Reading a helix-and-loop site on a polyprenyl synthetase, one replacement at a time

A tryptophan at the end of a helix gives this site its character. With a nearby valine and tyrosine it forms a greasy, aromatic patch, while a neighboring loop carries charged residues and a proline. The target is a polyprenyl synthetase family protein, from a family of enzymes that build isoprenoid chains, and the sequence shown may be one domain of it. The binder is a nanobody. All structures and binding effects described here are computed; none has been measured.

Target sequence: MKHIRQLVEQEFTTVNELIIQSLESRIETVNQIGHYIVNSGGKRVRPLVVLLTAKACQAETKDAVQMATIIEFIHTATLLHDDVVDGSELRRGRPTANAVWDNATAVLVGDFIYSRAFQMIASLNNQEATEILAETTNVIAATIITPLENIFYHFTDYHLP
Starting nanobody: DVQLVESGGGLVQPGGSLRLSCAASGRTSSIIGTGWFRQAPGKAREFVVAILLSGGTFDAVSLEGRFTISRDNAKNTVYLQINSLRPEDTAVYYCASADPSGPFEIDDPDDYQYWGQGTLVTVSS

Predicted complex (target, then binder):
Amino acid sequence: MKHIRQLVEQEFTTVNELIIQSLESRIETVNQIGHYIVNSGGKRVRPLVVLLTAKACQAETKDAVQMATIIEFIHTATLLHDDVVDGSELRRGRPTANAVWDNATAVLVGDFIYSRAFQMIASLNNQEATEILAETTNVIAATIITPLENIFYHFTDYHLP
Amino acid sequence: DVQLVESGGGLVQPGGSLRLSCAASGRTSSIIGTGWFRQAPGKAREFVVAILLSGGTFDAVSLEGRFTISRDNAKNTVYLQINSLRPEDTAVYYCASADPSGPFEIDDPDDYQYWGQGTLVTVSS
Repeated sequence: MKHIRQLVEQEFTTVNELIIQSLESRIETVNQIGHYIVNSGGKRVRPLVVLLTAKACQAETKDAVQMATIIEFIHTATLLHDDVVDGSELRRGRPTANAVWDNATAVLVGDFIYSRAFQMIASLNNQEATEILAETTNVIAATIITPLENIFYHFTDYHLP
Repeated sequence: DVQLVESGGGLVQPGGSLRLSCAASGRTSSIIGTGWFRQAPGKAREFVVAILLSGGTFDAVSLEGRFTISRDNAKNTVYLQINSLRPEDTAVYYCASADPSGPFEIDDPDDYQYWGQGTLVTVSS
């Protein structure tokens, strides 16, 4: 795990910074929930997968960081909506956003995060990247994540499916 | 910044009741949860109860529902009602609040950023 993460350590740090910056809003409640979500996040496996894939493909660092952030935002917004739908009050011992604020607020902030993800996708100005991101976030990213947690614990070599 | 001031501690007999207050001032709009912790002499700080911004509450199962948290938003004050007091409830009681700047496991004192100075509750015959 530590060896694999070191391959993209600077990029990973930049993604974490970009996530925080991209959630800033003039509306205080959006800022509060954005920070709460970022600080309740787990190991951030999905951004790490994107960064390692981009490195293997020799993609530009700037594009890799932006793509990793986009994927994390889509995942986070999905969790916010799922917690509302499921009526969840705790996630890994932490109160869900809908438990801290309310259902309507959690849904609206999830929508805001989706909107930020779309703004970031549009700023790529690359139809092929946009298509790949959409496919990856819906199908391939969901399929990859569980095996890649095992990879990061037990593997020193990365191979994209 | 957020300032928290506890009050209402004192000497009570076993079986009695006590209500503690925690008055908040400063930038209280950032608070997402407020909790009560206690620390008996020579022991670690222990979670008692918490109330979320939404009004939802969580309490330590080991305390058997004897501790009830409530909030008065007009006064920026959170209350801890302690019933059926026992000698083992003797402790300094701390009020603590969390903002969204870090993780927030509701029973983890390290996840609360703002703390009062504590109020002593002594249960003795």

Numbers run sequentially along each chain. The tryptophan is W101 of the target, flanked by A99 and V100, with Y36, Q32, H35 and N39 on another helix and E89, L90, R92, G93, R94 and P95 in the loop. In the starting design, I32 of CDR1 and L52 and L53 of CDR2 cover much of the greasy patch, F58 rests on L90, and CDR3 reaches Y36 and P95 through P100, F104 and I106. Each mutant below is compared with the parent, the best design so far, and replaces it only if predicted to bind better.

1. What happens with S29E/I32L, two replacements in CDR1, one adding a negative charge and the other exchanging one greasy side chain for another? Result: predicted affinity stays about the same, so the parent is kept. L32 still covers Y36, V100 and W101 of the target, as I32 does. E29 loses the backbone H-bond that S29 makes to Q32 and only grazes that residue, while a few new contacts form elsewhere. Leucine and isoleucine are alike in size and greasiness, which may be why the patch accepts either.

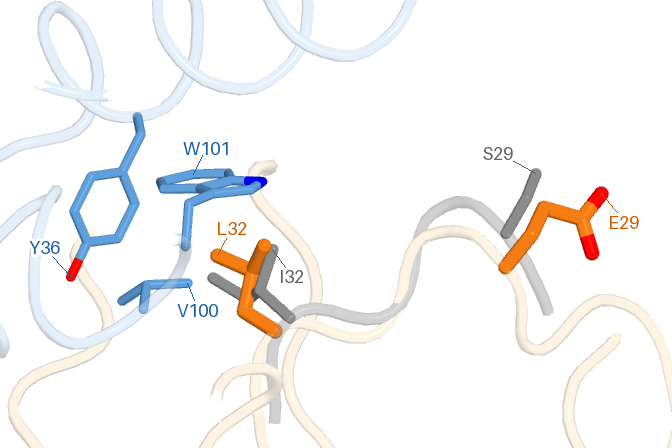
Close-up of S29E/I32L near target residues Y36, V100 and W101, with the old side chains gray, the new ones orange and the target's residues blue. Only one of the repeated predictions is pictured each time, with dashes for its possible hydrogen bonds; the text follows the consensus of the predictions, so the two can differ.

2. What does G56K do, giving a bare glycine in CDR2 a long, positively charged side chain? Result: predicted affinity increases, and this mutant becomes the parent. G56 makes no lasting contact with the target, whereas K56 lies against E89 and forms a salt bridge with it. I106 also gains a paired backbone H-bond with G93. The likely reason is simple: opposite charges attract, and E89 had no charged partner on the binder.

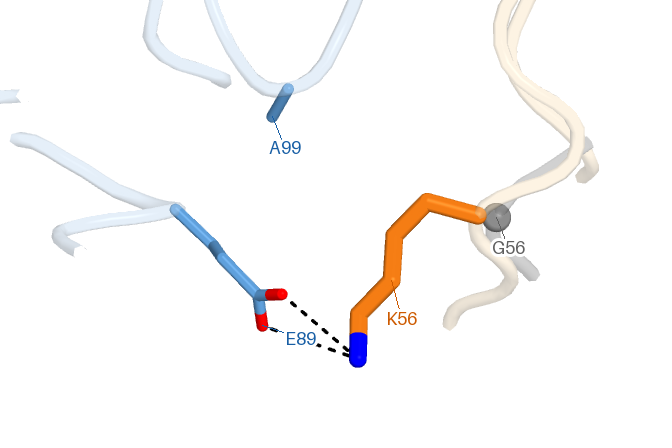
Close-up of G56K beside target residues E89 and A99.

3. Can CDR2 trade a small polar side chain for a greasy one, in S54I? Result: there is no clear change in predicted binding, and the parent stays. The S54 side chain H-bonds to the backbone of A99, and I54 gives that up. In return I54 touches A99, V100, W101 and D102, and the backbone pairing with V100 survives. Perhaps the added greasy contact roughly pays for the lost H-bond.

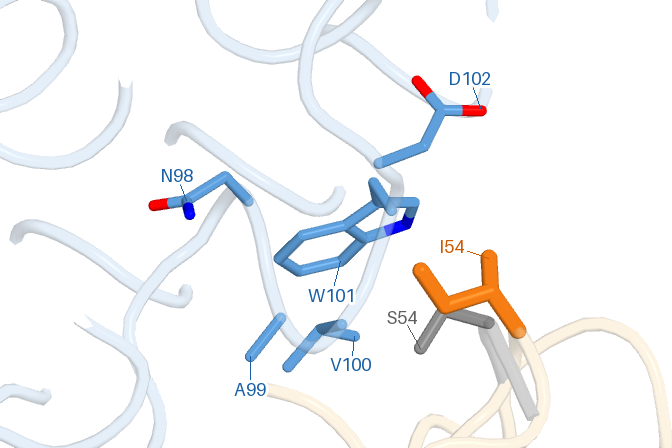
Close-up of S54I among target residues N98, A99, V100, W101 and D102.

4. What follows from G102Y/D107R in CDR3, where glycine becomes a large aromatic and an acid becomes a base? Result: the pair is predicted to boost binding, and it is carried forward into a new parent. Yet the visible contacts are slight. Y102 brushes N39 and R94, where G102 grazed only N39, and R107 lightly meets L90, where D107 had no lasting contact. These touches hardly explain the gain, and the two replacements cannot be credited separately.

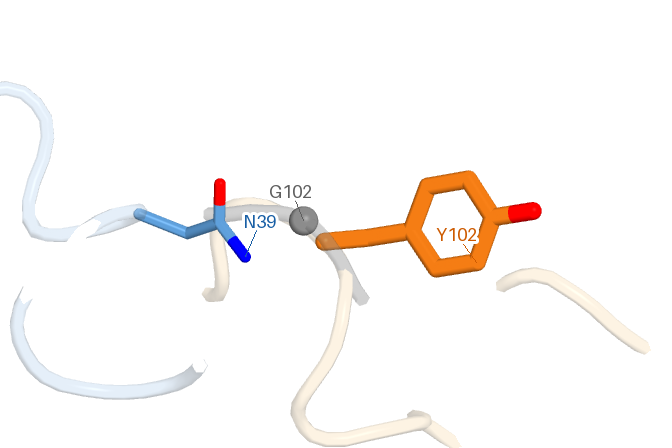
Close-up of the G102Y replacement near target residue N39.

5. Does CDR3 need its proline at position 100, or will the small, polar serine of P100S do? Result: serine is predicted to bind about as well as proline, so the parent is unchanged. P100 rests against Q32 and Y36 of the target; S100 makes only light contact with Q32, H35, Y36 and N39. That looks like a loss, and the contacts do not show why the prediction registers none.

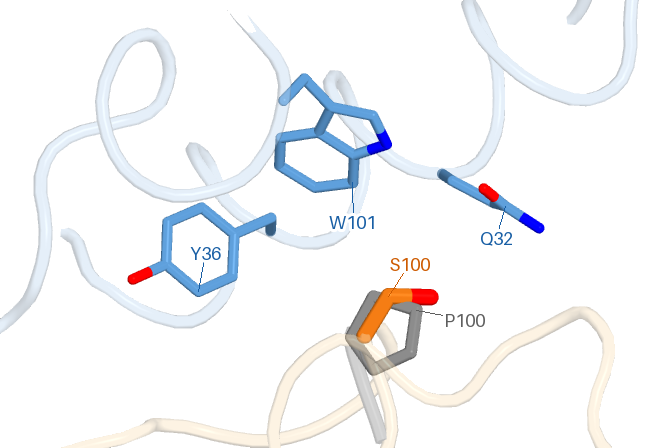
Close-up of P100S near target residues Q32, Y36 and W101.

6. What if E105 in CDR3 loses its negative charge and most of its length, in E105A? Result: predicted affinity holds level, and the parent remains. E105 lies against G93, while A105 sits against R94. Around it, P100 reaches W101 and P103 reaches N39 and S40, but the salt bridge between K56 and E89 disappears. Gains and losses may simply offset each other.

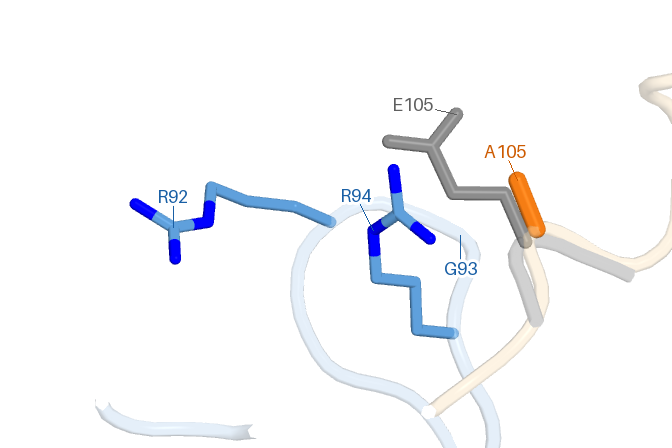
Close-up of E105A beside target residues R92, G93 and R94.

7. Is any greasy side chain enough at position 104 of CDR3, as F104L asks by removing the aromatic ring? Result: predicted affinity decreases, and the parent is retained. F104 sits firmly against Y36 and P95, but L104 only skims Y36, S40, R94 and P95. A new salt bridge between E105 and R94 does not rescue the mutant, which also loses the I106 backbone pairing with G93. Leucine probably fills this space less well than the larger, flat phenylalanine.

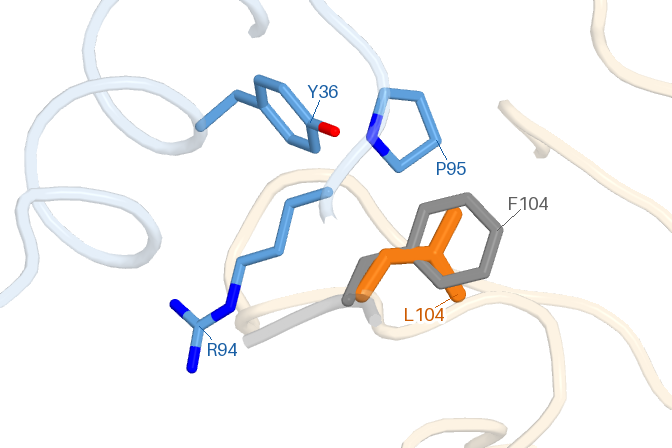
Close-up of F104L near target residues Y36, R94 and P95.

8. Would an aromatic ring with a polar tip suit CDR1 better, in I32Y? Result: this mutant is predicted to bind less well, and I32 stays in the parent. Y32 gains an H-bond to Q32 and still meets V100 and W101, but its contact with Y36 is gone. So are the S29 backbone H-bond to Q32 and the contact between P100 and Q32. The bulkier, more polar tyrosine probably fits the greasy patch less neatly than isoleucine or leucine.

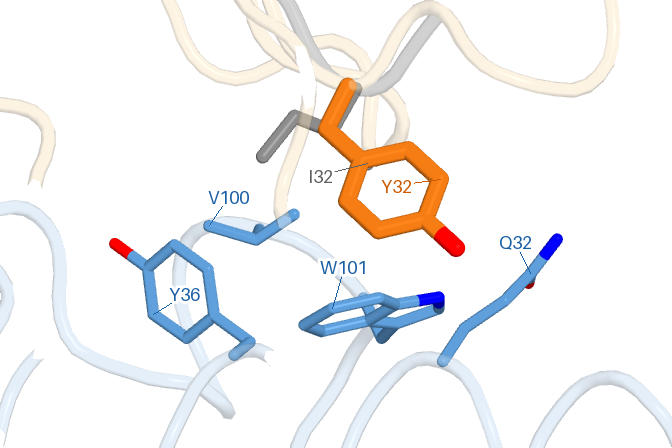
Close-up of I32Y among target residues Q32, Y36, V100 and W101.

9. If position 104 goes the other way, to the still larger aromatic of F104W, does binding follow? Result: the prediction barely moves, and the parent is kept. W104 covers the same two target residues as F104, Y36 and P95. Both side chains are broad aromatics, which may be what this position asks for; extra size brings no predicted advantage.

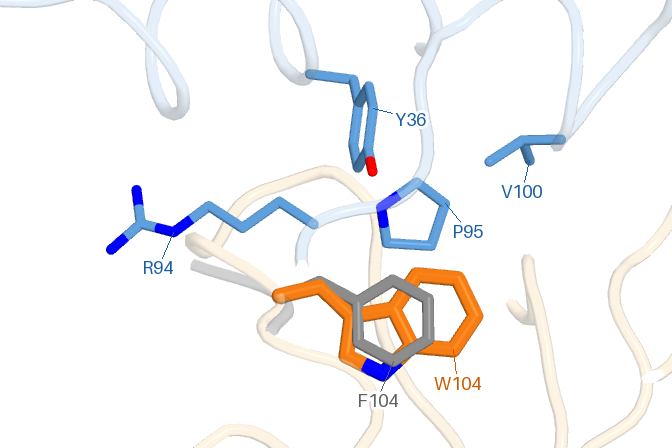
Close-up of F104W near target residues Y36, R94, P95 and V100.

10. How much does one carbon matter at position 106 of CDR3, in I106V? Result: the replacement is predicted to diminish binding, so the parent stands. On paper nothing is lost: V106 still touches P95 and keeps the paired backbone H-bond with G93. The listed contacts therefore do not account for the drop, though the slightly smaller valine may cover less of the surface.

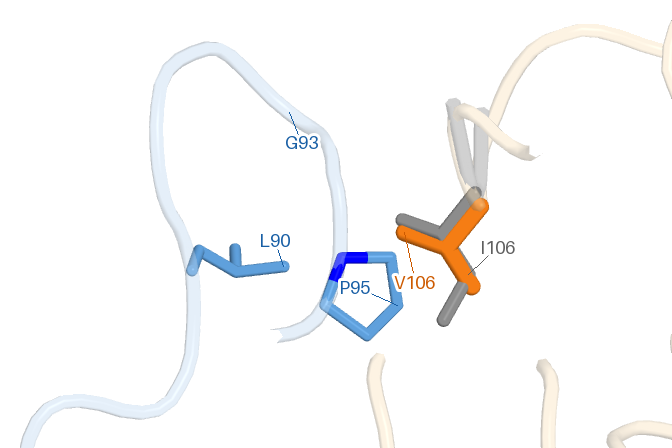
Close-up of I106V beside target residues L90, G93 and P95.

11. What is the effect of F58V/Y102H, which shrinks a CDR2 aromatic and swaps a CDR3 tyrosine for histidine? Result: predicted affinity falls sharply, by a large margin, and the parent is kept. V58 has no lasting contact with the target, where F58 rests on L90. H102 still grazes N39 but no longer reaches R94, and E105 and I106 both lose their links to G93. Losing the large ring at position 58 is a plausible contributor, but the pair does not reveal how the damage divides.

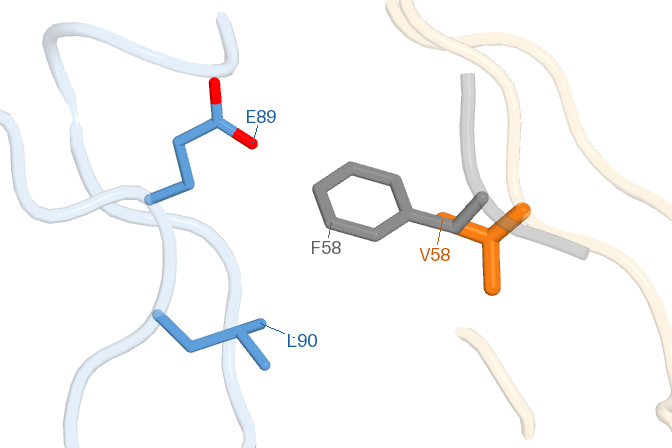
Close-up of the F58V replacement near target residues E89 and L90.

12. Does a longer, more flexible greasy side chain work at position 106, in I106M? Result: no advantage appears; predicted affinity decreases and the parent remains. M106 keeps its contact with P95 but loses the paired backbone H-bond with G93 that I106 makes. That loss may explain the decline here, though I106V declines with the same bond intact.

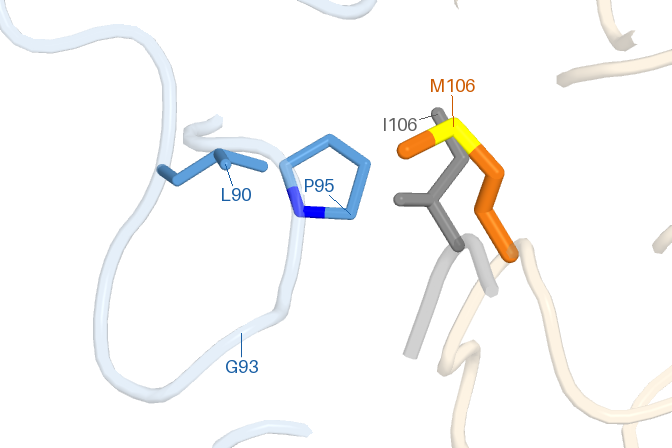
Close-up of I106M beside target residues L90, G93 and P95.

13. Is the proline at position 103 of CDR3 needed, or can the smaller alanine of P103A stand in? Result: the two are predicted to bind about equally, and the parent is unchanged. P103 only brushes N39 and R94, and A103 does the same. A side chain that does so little at the interface probably has little to lose.

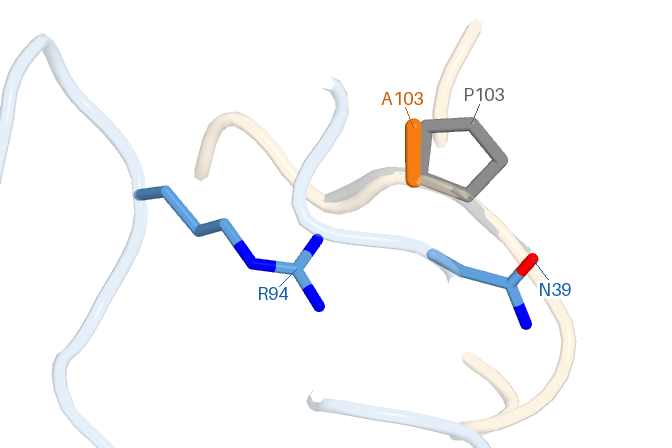
Close-up of P103A near target residues N39 and R94.

14. What happens when position 105 reverses its charge, in E105R? Result: predicted affinity increases, and the mutant becomes the new parent. R105 lies against G93, as E105 does. P100 now also meets H35, and P103 gains a backbone H-bond to R94, while S101 loses its backbone H-bond to N39. Attraction between charges is not an obvious cause, since R92 and R94 of the target are also positive, and the contacts leave the gain only partly explained.

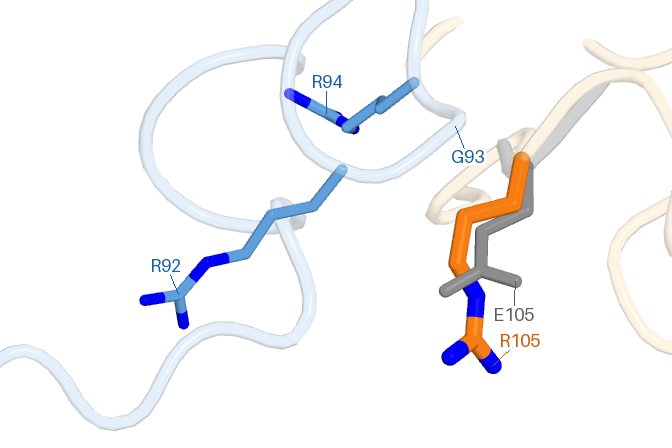
Close-up of E105R beside target residues R92, G93 and R94.

15. Can CDR1 accept a rigid proline at position 29, in S29P? Result: predicted affinity decreases, and the parent keeps S29. The backbone H-bond from S29 to Q32 goes, and P29 has no lasting contact of its own. S30 picks up an H-bond to Q32, but P100 loses H35 and P103 loses its backbone H-bond to R94. Since S29E also gives up the Q32 bond without a predicted penalty, though alongside I32L, proline's stiffness may matter more than that bond.

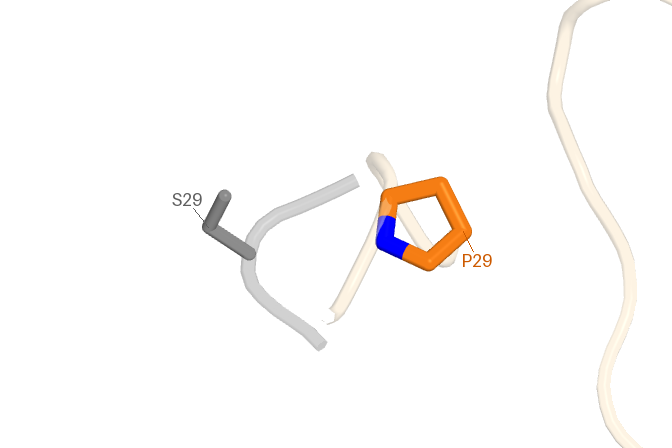
Close-up of S29P, with the old binder laid onto the new pose and no target residue close enough to be drawn.

16. Does position 102 still work with a small, polar side chain, in Y102T? Result: the mutant is predicted to bind less well, so Y102 is kept. T102 grazes N39 but loses the light touch on R94. Meanwhile P100 and S101 gain backbone H-bonds to N39, and F104 leans on Y36, so the contact list alone would not predict a loss. The missing bulk of the aromatic ring is one possible reason.

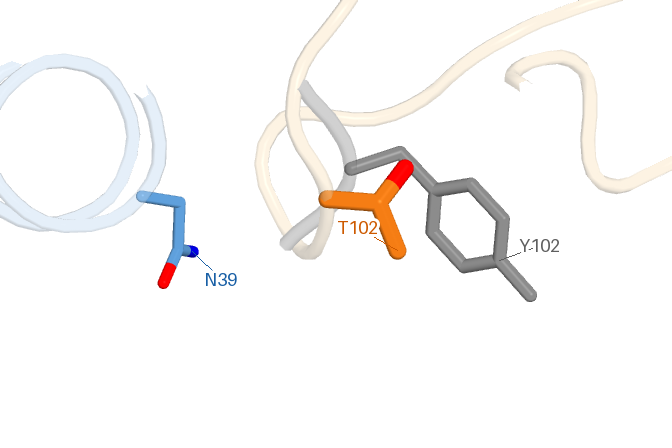
Close-up of Y102T near target residue N39.

17. What does P100A/P103W bring, trimming one CDR3 proline and turning another into a large aromatic? Result: together they are predicted to diminish binding, and the parent is retained. A100 holds on to Q32 but gives up H35 and Y36. W103 spreads over N39, S40, G41 and R94, yet the backbone H-bond from P103 to R94 is lost. The broad new contact evidently does not make up the difference in the prediction, and the pair does not show which replacement costs more.

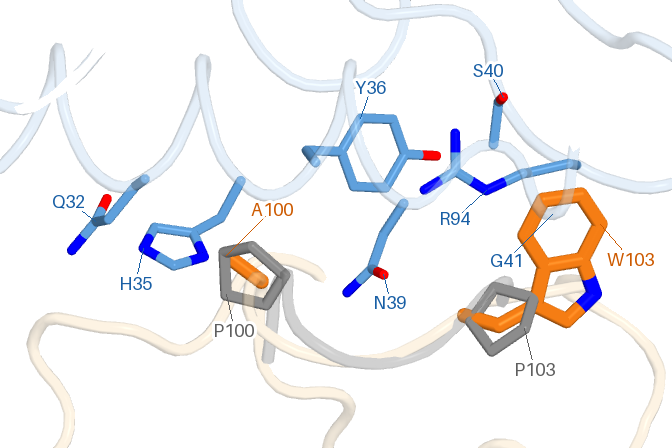
Close-up of P100A/P103W among target residues Q32, H35, Y36, N39, S40, G41 and R94.

The best design is the parent that emerges from trial 14, carrying G56K, G102Y, D107R and E105R. It is predicted to bind far better than the starting nanobody, with moderate confidence in its modelled interface.

Final nanobody: DVQLVESGGGLVQPGGSLRLSCAASGRTSSIIGTGWFRQAPGKAREFVVAILLSGKTFDAVSLEGRFTISRDNAKNTVYLQINSLRPEDTAVYYCASADPSYPFRIRDPDDYQYWGQGTLVTVSS

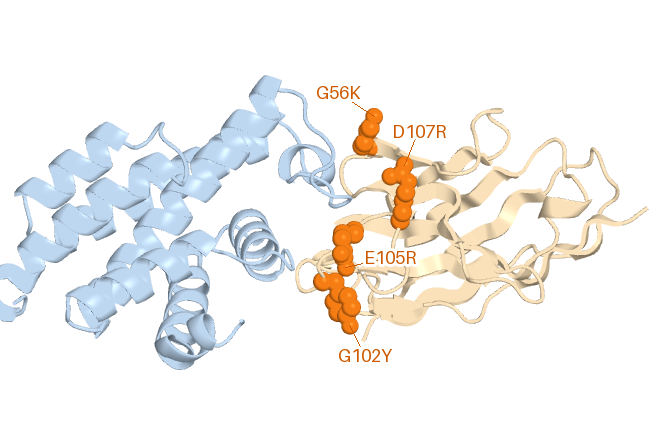
The whole final complex, with the target pale blue, the binder pale orange and the side chains that differ from the start shown as orange spheres.

What does this target want from a binder? Around Y36, V100 and W101, the predictions favor a compact greasy side chain at position 32: isoleucine or leucine, not tyrosine. L52 and L53 cover the same region, but no replacement tests them. Near E89, they favor a positive charge, as K56 supplies. At position 104, facing P95, a broad aromatic does better than leucine, and at 106 isoleucine does better than valine or methionine. F58 looks worth keeping for its contact with L90, although its only test is paired with Y102H.

Elsewhere the advice is looser. Arginine is favored at 105, where alanine merely matches glutamate, and tyrosine is favored over threonine at 102. The benefit of R107 is never separated from that of Y102. Serine at 100, alanine at 103 and isoleucine at 54 each look tolerable, so those positions offer some freedom. The predictions advise against proline at 29, against shrinking the aromatic at 104, and against assuming that more contacts mean stronger binding: Y102T and P100A/P103W both gain contacts and are still predicted to bind less well.